# Editing an antibody Fv against a cupin domain

The starting design was an antibody Fv set against a cupin type-2 domain-containing protein from a Candidatus Rokubacteria bacterium. All structures and binding effects here were computed, not measured in a laboratory.

Target: MLEETDRQIDNARVRVTRHRLAPGAHTGFHRHECDYVVVPVTAGRMRTVEGGKELFSDLSSGVAYFRPAGVEHDVFNSGDQELVFVEVEIIR

Starting design: VH: EVQLVQSGAEVKKPGASVKVSCKASGYTFTIFPIYWVRQAPGQGLEWIGEINPQNGFANFNEKFKSRATLTVDTSTSTAYLELSSLRSEDTAVYYCARLHPTAYWGQGTLVTVSS VL: DIQMTQSPSSLSASVGDRVTITCKASQNVRSRLAWFQQKPGKAPKGLIYSASRLYSGVPSRFSGSGSGTDFTLTISSLQPEDFATYYCQQLKSYPFTFGQGTKVEIK

Computed backbone of the complex, before any changes:
């Protein structure tokens, strides 16, 4: 199953997209062209496949983090509940 | 290095089933999805579905959803495509692939469906 | 389903020519687009991922560009070994559809 997304803001300074992943769903492999901030809406467990490796992370609602431009990965909901987060891409 | 080695050619009658294997080597099998694609003679590429070896979850092109089954055996690092209720239009070369971060394709398996 | 339409369906060109193949998606696929090369009787080979990134080992004469719905594969100086059929594939939404292919023939 692939994620569902909706673009909330798209302007000259930022692109804001909400991501919704059912249990076992993933984003598909993609590359980030911008620096971006991730803001979890739900708590949950995430598996990220990047650079030939996998990393598991526990997300807490409202606890944001930053990732640089150039990240290429596939992100999976490895928990048993729906995972929702917002990505804020910073356009320069 | 990374290899995807598929089972040999099959000849089937209409109504039968076929099971194609794809054995992976050279990487940790459970990390990456395996894609299945087919190509009828003289035709383009058609995506069948994908399977996540981590949890065995499969996703399909709606066209194949009722007849296709994707499975994995992580102990042998092997993915399988089973297609049932075969018809003559299922005659094709079937490929497995891992597309990221580097693209690797199996050598293809010709399935011929004829009466 | 997102339809992928390639242009042209076939072309003939001389060694050294610049060749351009286009791929148009029926819906926005952002940059989730790949290009593949297939020679007769062989499995496809990856050329481009994420619209513009070369797969490892792909010659630099290949390049990809575009985002959203309009994409281009360019071969800057066509070589005899570039005789093949080229396919685009969108990887944004299931089913991950391919274009119908572009056959490149060398004169």
């Amino acid at each position: 199953m692939l994620e569902e997304t909706d673009r909330q803001i798209d302007n000259a300074r930022v692109r804001v997209t909400r991501h919704r992943l059912a249990p076992g769903a993933h984003t598909g492999f993609h590359r980030h062209e911008c620096d971006y901030v991730v803001v979890p809406v739900t708590a949950g467990r995430m598996r990220t496949v990047e650079g030939g490796k996998e990393l598991f992370s526990d997300l807490s609602s409202g606890v944001a983090y930053f990732r640089p431009a150039g990240v290429e990965h596939d992100v999976f909901n490895s928990g048993d509940q729906e995972l929702v987060f917002v990505e804020v891409e910073i356009i320069r | 290095e990374v290899q995807l080695v598929q089972s040999g050619a099959e000849v089937k009658k209409p109504g039968a089933s076929v099971k194609v294997s794809c054995k992976a080597s050279g990487y940790t099998f459970t990390i990456f999805p395996i894609y299945w694609v087919r190509q009828a003679p003289g035709q383009g590429l058609e995506w069948i579905g994908e399977i996540n070896p981590q949890n065995g979850f499969a996703n399909f092109n709606e066209k194949f959803k009722s007849r296709a089954t994707l499975t994995v055996d992580t102990s042998t690092s092997t993915a399988y495509l089973e297609l049932s209720s075969l018809r003559s239009e299922d005659t094709a070369v079937y490929y497995c692939a891992r597309l990221h971060p580097t693209a690797y394709w199996g050598q293809g398996t010709l399935v011929t469906v004829s009466s | 389903d997102i339809q992928m339409t390639q242009s042209p369906s076939s072309l003939s060109a001389s060694v050294g020519d610049r060749v351009t193949i286009t791929c148009k998606a029926s819906q926005n696929v952002r940059s989730r687009l790949a290009w593949f090369q297939q020679k007769p009787g062989k499995a496809p080979k990856g050329l481009i991922y994420s619209a513009s990134r070369l797969y490892s080992g792909v010659p630099s004469r290949f390049s990809g560009s575009g985002s959203g719905t309009d994409f281009t594969l360019t071969i800057s100086s066509l070589q005899p070994e570039d005789f093949a059929t080229y396919y685009c594939q969108q990887l944004k939404s299931y089913p991950f559809t391919f274009g119908q292919g572009t056959k490149v023939e060398i004169k």

Binder residues carry HC (heavy chain) or LC (light chain), and unprefixed residues are the target's. Numbering is sequential along each chain.

HC I31, F32 and P33, in CDR-H1, lay against target strand residues V49, E54 and F76, while HC H100 touched F29. LC R32 formed a salt bridge with E3, LC Y49 met F29 and E72, and LC Y94 and LC F96 covered L2. Each step edited the working design, the best so far, and was compared with it.

## HC I31G + HC Q54E

This step examined HC I31G + HC Q54E, and predicted binding was diminished. Glycine kept the backbone hydrogen bond to R47 but lost isoleucine's packing on V49 and E54. The CDR-H2 glutamate gained a salt bridge with R47 and a hydrogen bond to S78, apparently too little compensation.

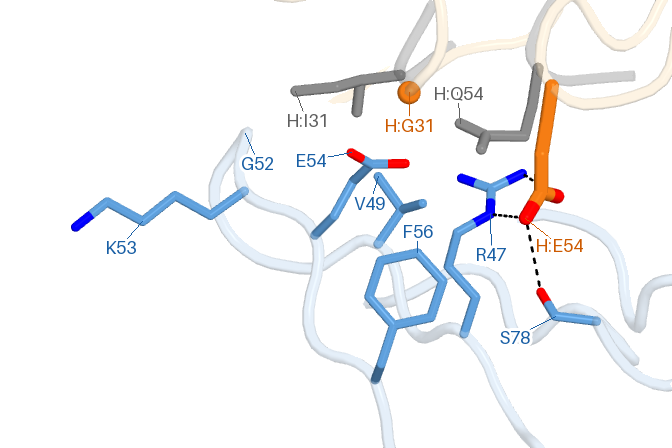
HC I31G + HC Q54E near R47, V49, E54 and S78, with old side chains gray, new ones orange and target residues blue. These views use one predicted model apiece and draw its polar contacts as dashes; the discussion ignores those that don't recur across predictions.

## HC P33L + LC R53H

When HC P33L + LC R53H was tested, it came out ahead in predicted binding. In CDR-L2, arginine had faced the like-charged R31, whereas histidine hydrogen-bonded to R31 and E33, plausibly replacing repulsion with attraction. Leucine packed on F76 as proline had. HC T30 also gained a backbone hydrogen bond to R47, and HC I31 reached K53. Both edits were kept.

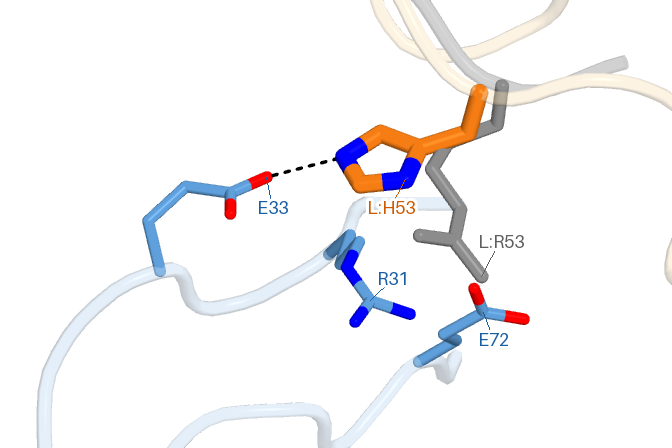
LC R53H beside R31, E33 and E72.

## HC F57N + LC S93R

HC F57N + LC S93R gave a likely better binder, and both edits were carried forward. In CDR-H2, asparagine only grazed G24, where phenylalanine had packed. In CDR-L3, arginine brushed L2 as lightly as serine had. These contacts did not explain the gain.

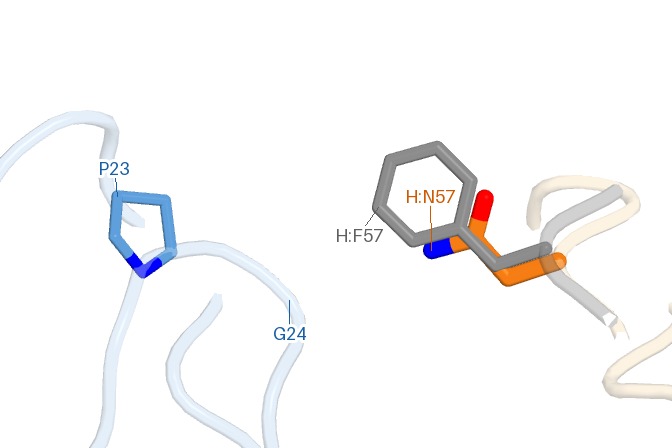
HC F57N near P23 and G24.

## HC F32L + HC P101S

With HC F32L + HC P101S, modelled binding was far looser, and no reliable pose emerged. Phenylalanine had covered V49 and G52, while the CDR-H3 proline had hardly met F29. Losing the flat ring or the proline's rigidity could have been responsible.

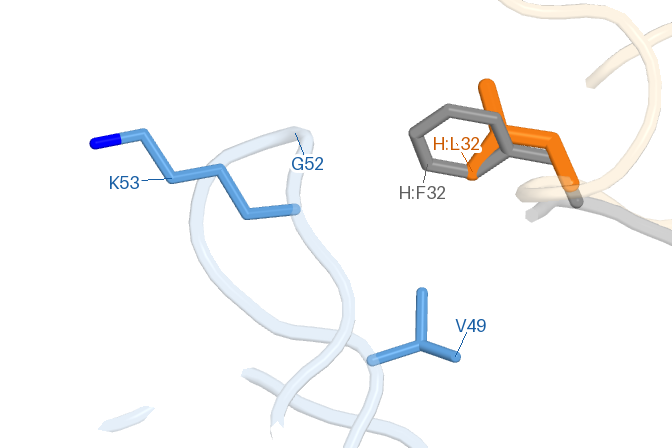
HC F32L near V49, G52 and K53, laid onto the earlier pose.

## HC I31P + LC R32S

Next came HC I31P + LC R32S, which greatly diminished predicted binding and left the pose uncertain. Proline could have distorted the CDR-H1 backbone that bonded to R47. Serine lacked the charge and reach with which the CDR-L1 arginine had engaged E3, H30 and the T27 backbone.

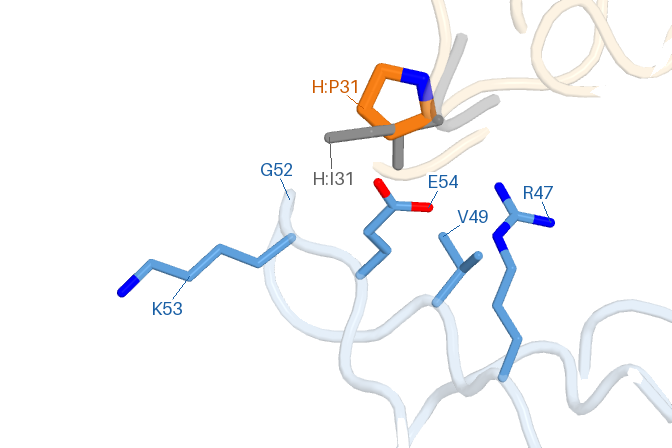
HC I31P near R47, V49 and E54, laid onto the earlier pose.

## HC L33I + LC Y94D

On testing, HC L33I + LC Y94D fell far behind in predicted binding, without a dependable pose. Tyrosine had packed on M1 and L2 and hydrogen-bonded to H26, and a short, charged aspartate probably suited that greasy patch poorly. Isoleucine's earlier branching may also have disturbed the fit against F76.

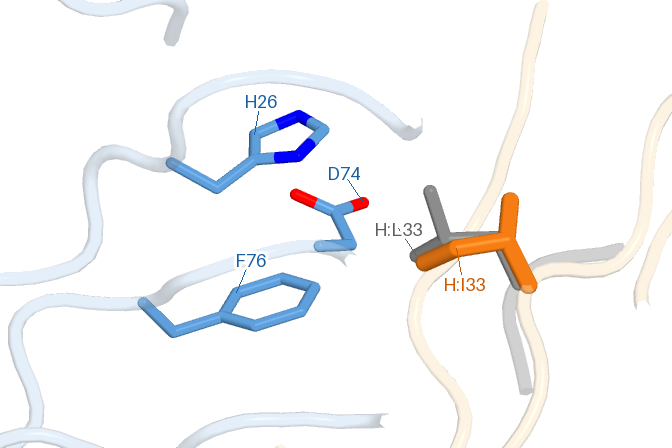
HC L33I near H26, D74 and F76, laid onto the earlier pose.

## HC F32Y + HC H100N

HC F32Y + HC H100N made a likely poorer binder. Tyrosine preserved the packing on V49 and G52 and added a hydrogen bond to the G52 backbone. Asparagine still touched F29, though without histidine's ring. The contacts offered no clear cause, and the extra bond did not ensure a gain.

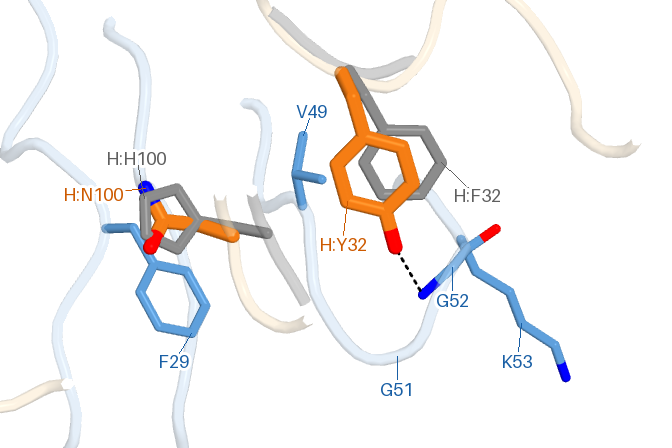
HC F32Y + HC H100N near F29, V49 and G52.

## HC I31V + LC H53R

For HC I31V + LC H53R, computed binding was looser. Valine retained all of isoleucine's partners. The returning arginine lost histidine's hydrogen bond to R31 and restored the like-charge pairing, making it the likelier cause.

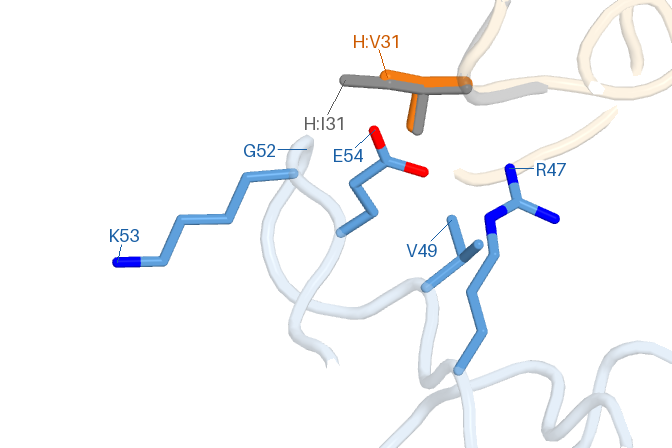
HC I31V near R47, V49, K53 and E54.

## HC I31F + LC R30N

This step examined HC I31F + LC R30N, and predicted binding dropped sharply. Phenylalanine touched V49, G52 and E54 but lost K53 and the backbone bond to R47, perhaps because its bulk displaced the loop. Asparagine removed a CDR-L1 positive charge near R7 but scarcely touched that residue.

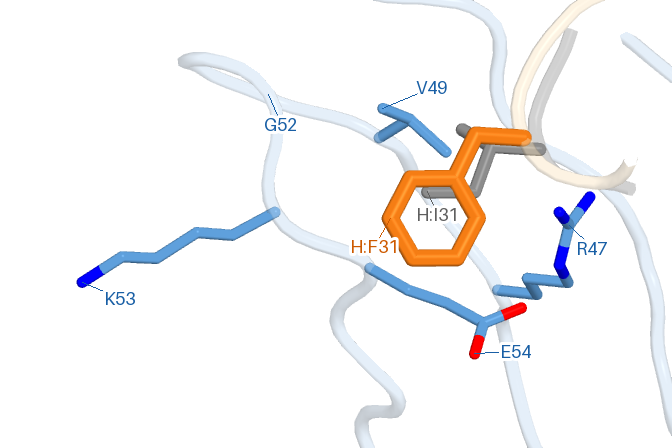
HC I31F near R47, V49, G52 and E54.

## HC I31V + HC N59L

Once modelled, HC I31V + HC N59L trailed far behind, with no trustworthy pose. Leucine could not make the CDR-H2 asparagine's hydrogen bond to the M1 backbone. Since valine had preserved the contacts earlier, suspicion fell mainly on leucine, though neither edit was isolated.

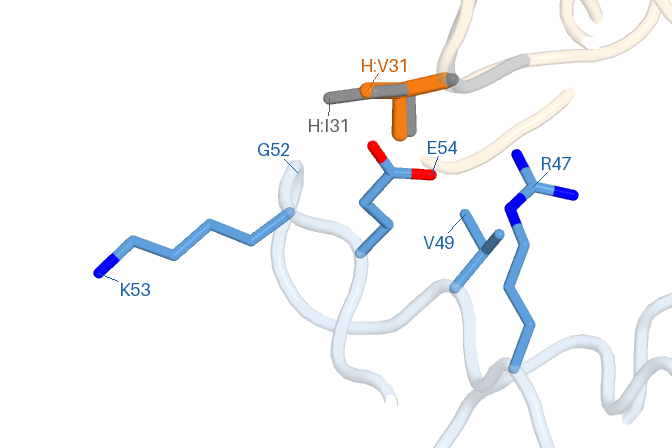
HC I31V near R47, V49 and E54, laid onto the earlier pose.

## HC T30D + LC R30N

HC T30D + LC R30N yielded a likely weaker binder. Aspartate lost threonine's backbone bond to R47 and formed no salt bridge in its place. Again, removing the like charge near R7 did not bring a net gain.

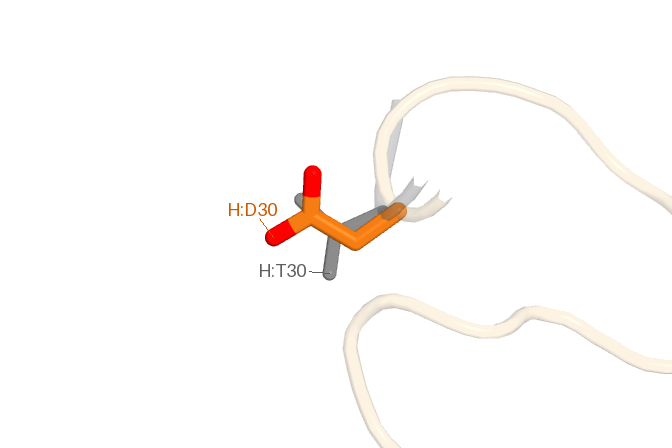
HC T30D, with no target residue close enough to draw.

## HC N59G + LC K92Q

With HC N59G + LC K92Q, predicted binding stayed about level, and the working design was retained. Glycine gave up the bond to M1, and LC Y94 lost its bond to H26, so both appeared dispensable here. The earlier leucine at HC 59 may therefore have suffered from its greasy bulk. In CDR-L3, glutamine only skimmed L2, like lysine before it.

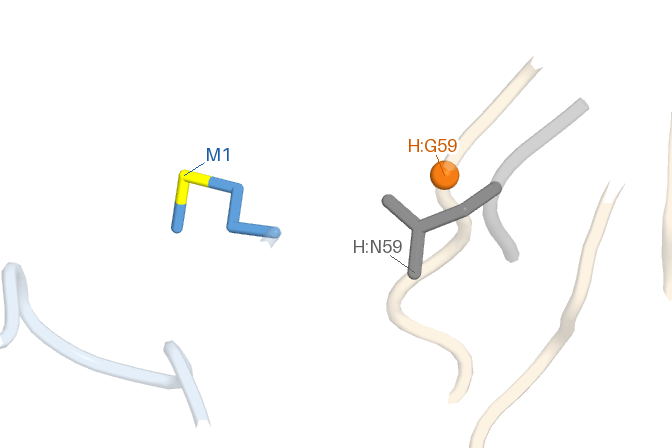
HC N59G beside M1.

## HC I31N + LC Y94E

HC I31N + LC Y94E was examined next, and it greatly reduced predicted binding, leaving no convincing pose. Both edits put polar groups where hydrophobic packing had been, asparagine by V49 and glutamate by M1 and L2. This echoed the result with aspartate at LC 94.

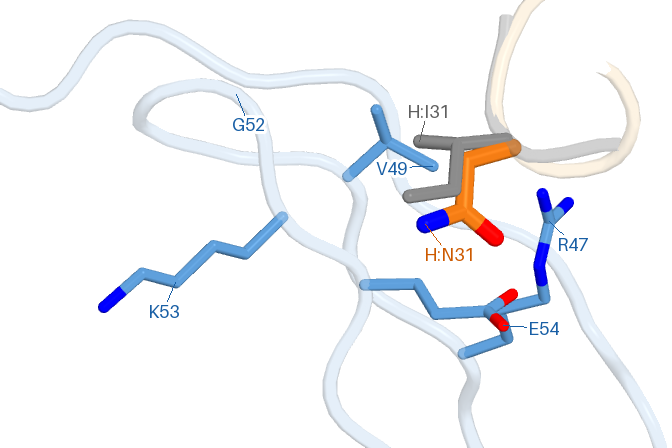
HC I31N near R47, V49 and E54, laid onto the earlier pose.

## HC T30L + LC Y49L

When tested, HC T30L + LC Y49L fell far behind in modelled binding and had no settled pose. The framework tyrosine had offered a ring to F29 and a hydroxyl to E72, and leucine had neither. The other leucine may have upset the HC 30 backbone bond to R47.

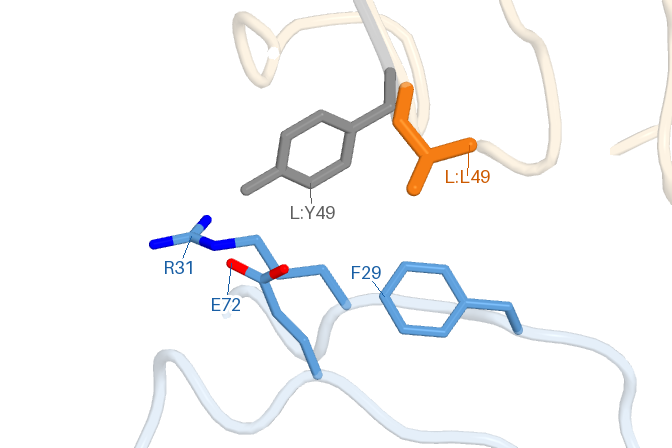
LC Y49L near F29, R31 and E72.

## LC R93I + LC Y94L

LC R93I + LC Y94L produced a likely poorer binder. Leucine kept L2 but lost M1 and the H26 bond, although HC N59 now packed on M1. Isoleucine, like arginine, hardly reached L2. Hydrophobicity alone seemed unable to replace tyrosine's broad ring.

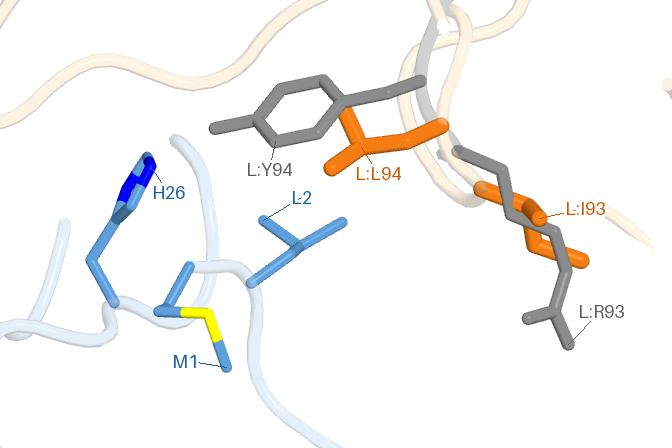
LC R93I + LC Y94L near M1, L2 and H26.

## HC N57D + LC Y49W

For HC N57D + LC Y49W, expected binding was looser. Tryptophan kept F29 and E72 and reached H30 and R31, but lost the hydrogen bond to E72, which may have mattered more. Aspartate lost the faint touch on G24. New contacts from LC R30 to T5 and LC H53 to E33 did not compensate.

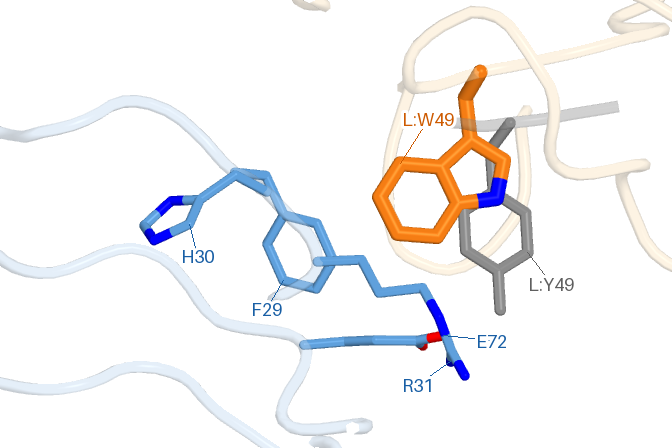
LC Y49W near F29, H30, R31 and E72.

## HC N52D + LC S50A

This step examined HC N52D + LC S50A, and predicted binding was enhanced. In CDR-H2, asparagine had only brushed R47 and F76, whereas the similarly sized aspartate formed a salt bridge with R47. The CDR-L2 alanine stayed at the fringe of R31, as serine had. The salt bridge was the likelier source of the gain, and both edits were kept.

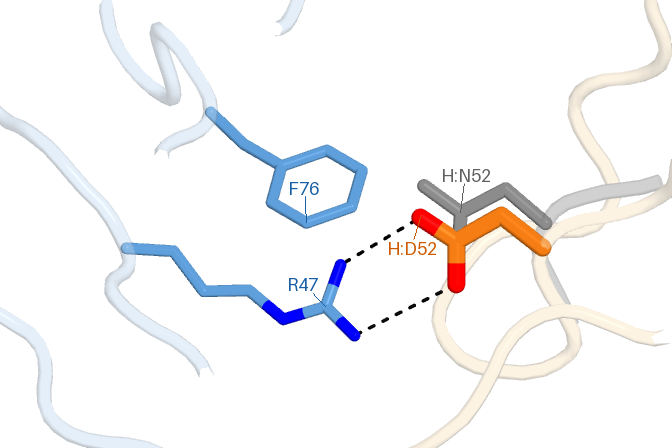
HC N52D beside R47 and F76.

## HC I31L + LC Y49K

On testing, HC I31L + LC Y49K came out far behind in predicted binding. Leucine shifted toward G52, losing V49 and the R47 backbone bond, while HC F32 lost G52 and HC L33 lost F76. Lysine formed a salt bridge with E72 but abandoned F29. Charge pairing apparently could not offset so much lost packing.

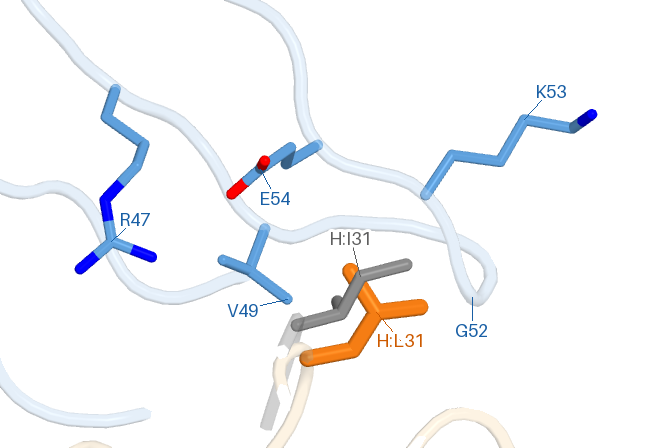
HC I31L near R47, V49, G52 and E54.

## The final design

The best design carried HC P33L + HC N52D + HC F57N + LC S50A + LC R53H + LC S93R. It was predicted to bind far better than the start, with a confidently modelled interface.

Final design: VH: EVQLVQSGAEVKKPGASVKVSCKASGYTFTIFLIYWVRQAPGQGLEWIGEIDPQNGNANFNEKFKSRATLTVDTSTSTAYLELSSLRSEDTAVYYCARLHPTAYWGQGTLVTVSS VL: DIQMTQSPSSLSASVGDRVTITCKASQNVRSRLAWFQQKPGKAPKGLIYAASHLYSGVPSRFSGSGSGTDFTLTISSLQPEDFATYYCQQLKRYPFTFGQGTKVEIK

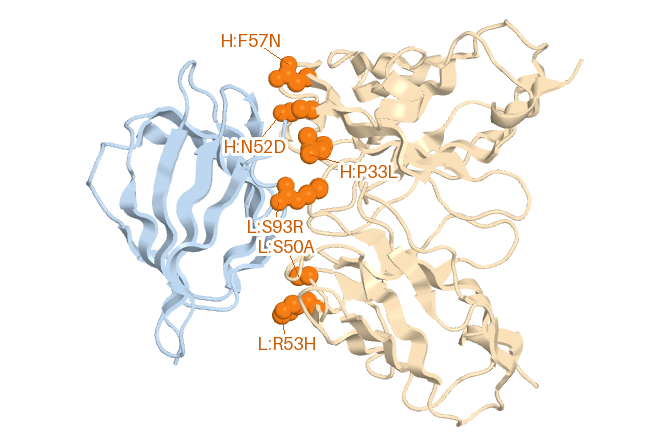
The final complex, with the target pale blue, the binder pale orange and side chains that differ from the start as orange spheres.

## What this target wants

Because edits came in pairs, preferences at single positions remained inferences. The predictions favored a closely fitted, hydrophobic CDR-H1: isoleucine at HC 31 against V49, phenylalanine at HC 32 over V49 and G52, and leucine at HC 33 on F76, with backbone bonding to R47 preserved. They also favored aromatic rings, with HC H100 on F29, LC Y49 spanning F29 and E72, and LC Y94 and LC F96 on L2. The preferred polar partners were aspartate at HC 52 for R47, arginine at LC 32 for E3, and histidine at LC 53 for R31 and E33.

The predictions disfavored reshaping HC 31, placing acids at LC 94, facing R31 with arginine, and replacing the tyrosine at LC 49. A new salt bridge accompanied a predicted gain when the surrounding packing survived, but not when packing was sacrificed.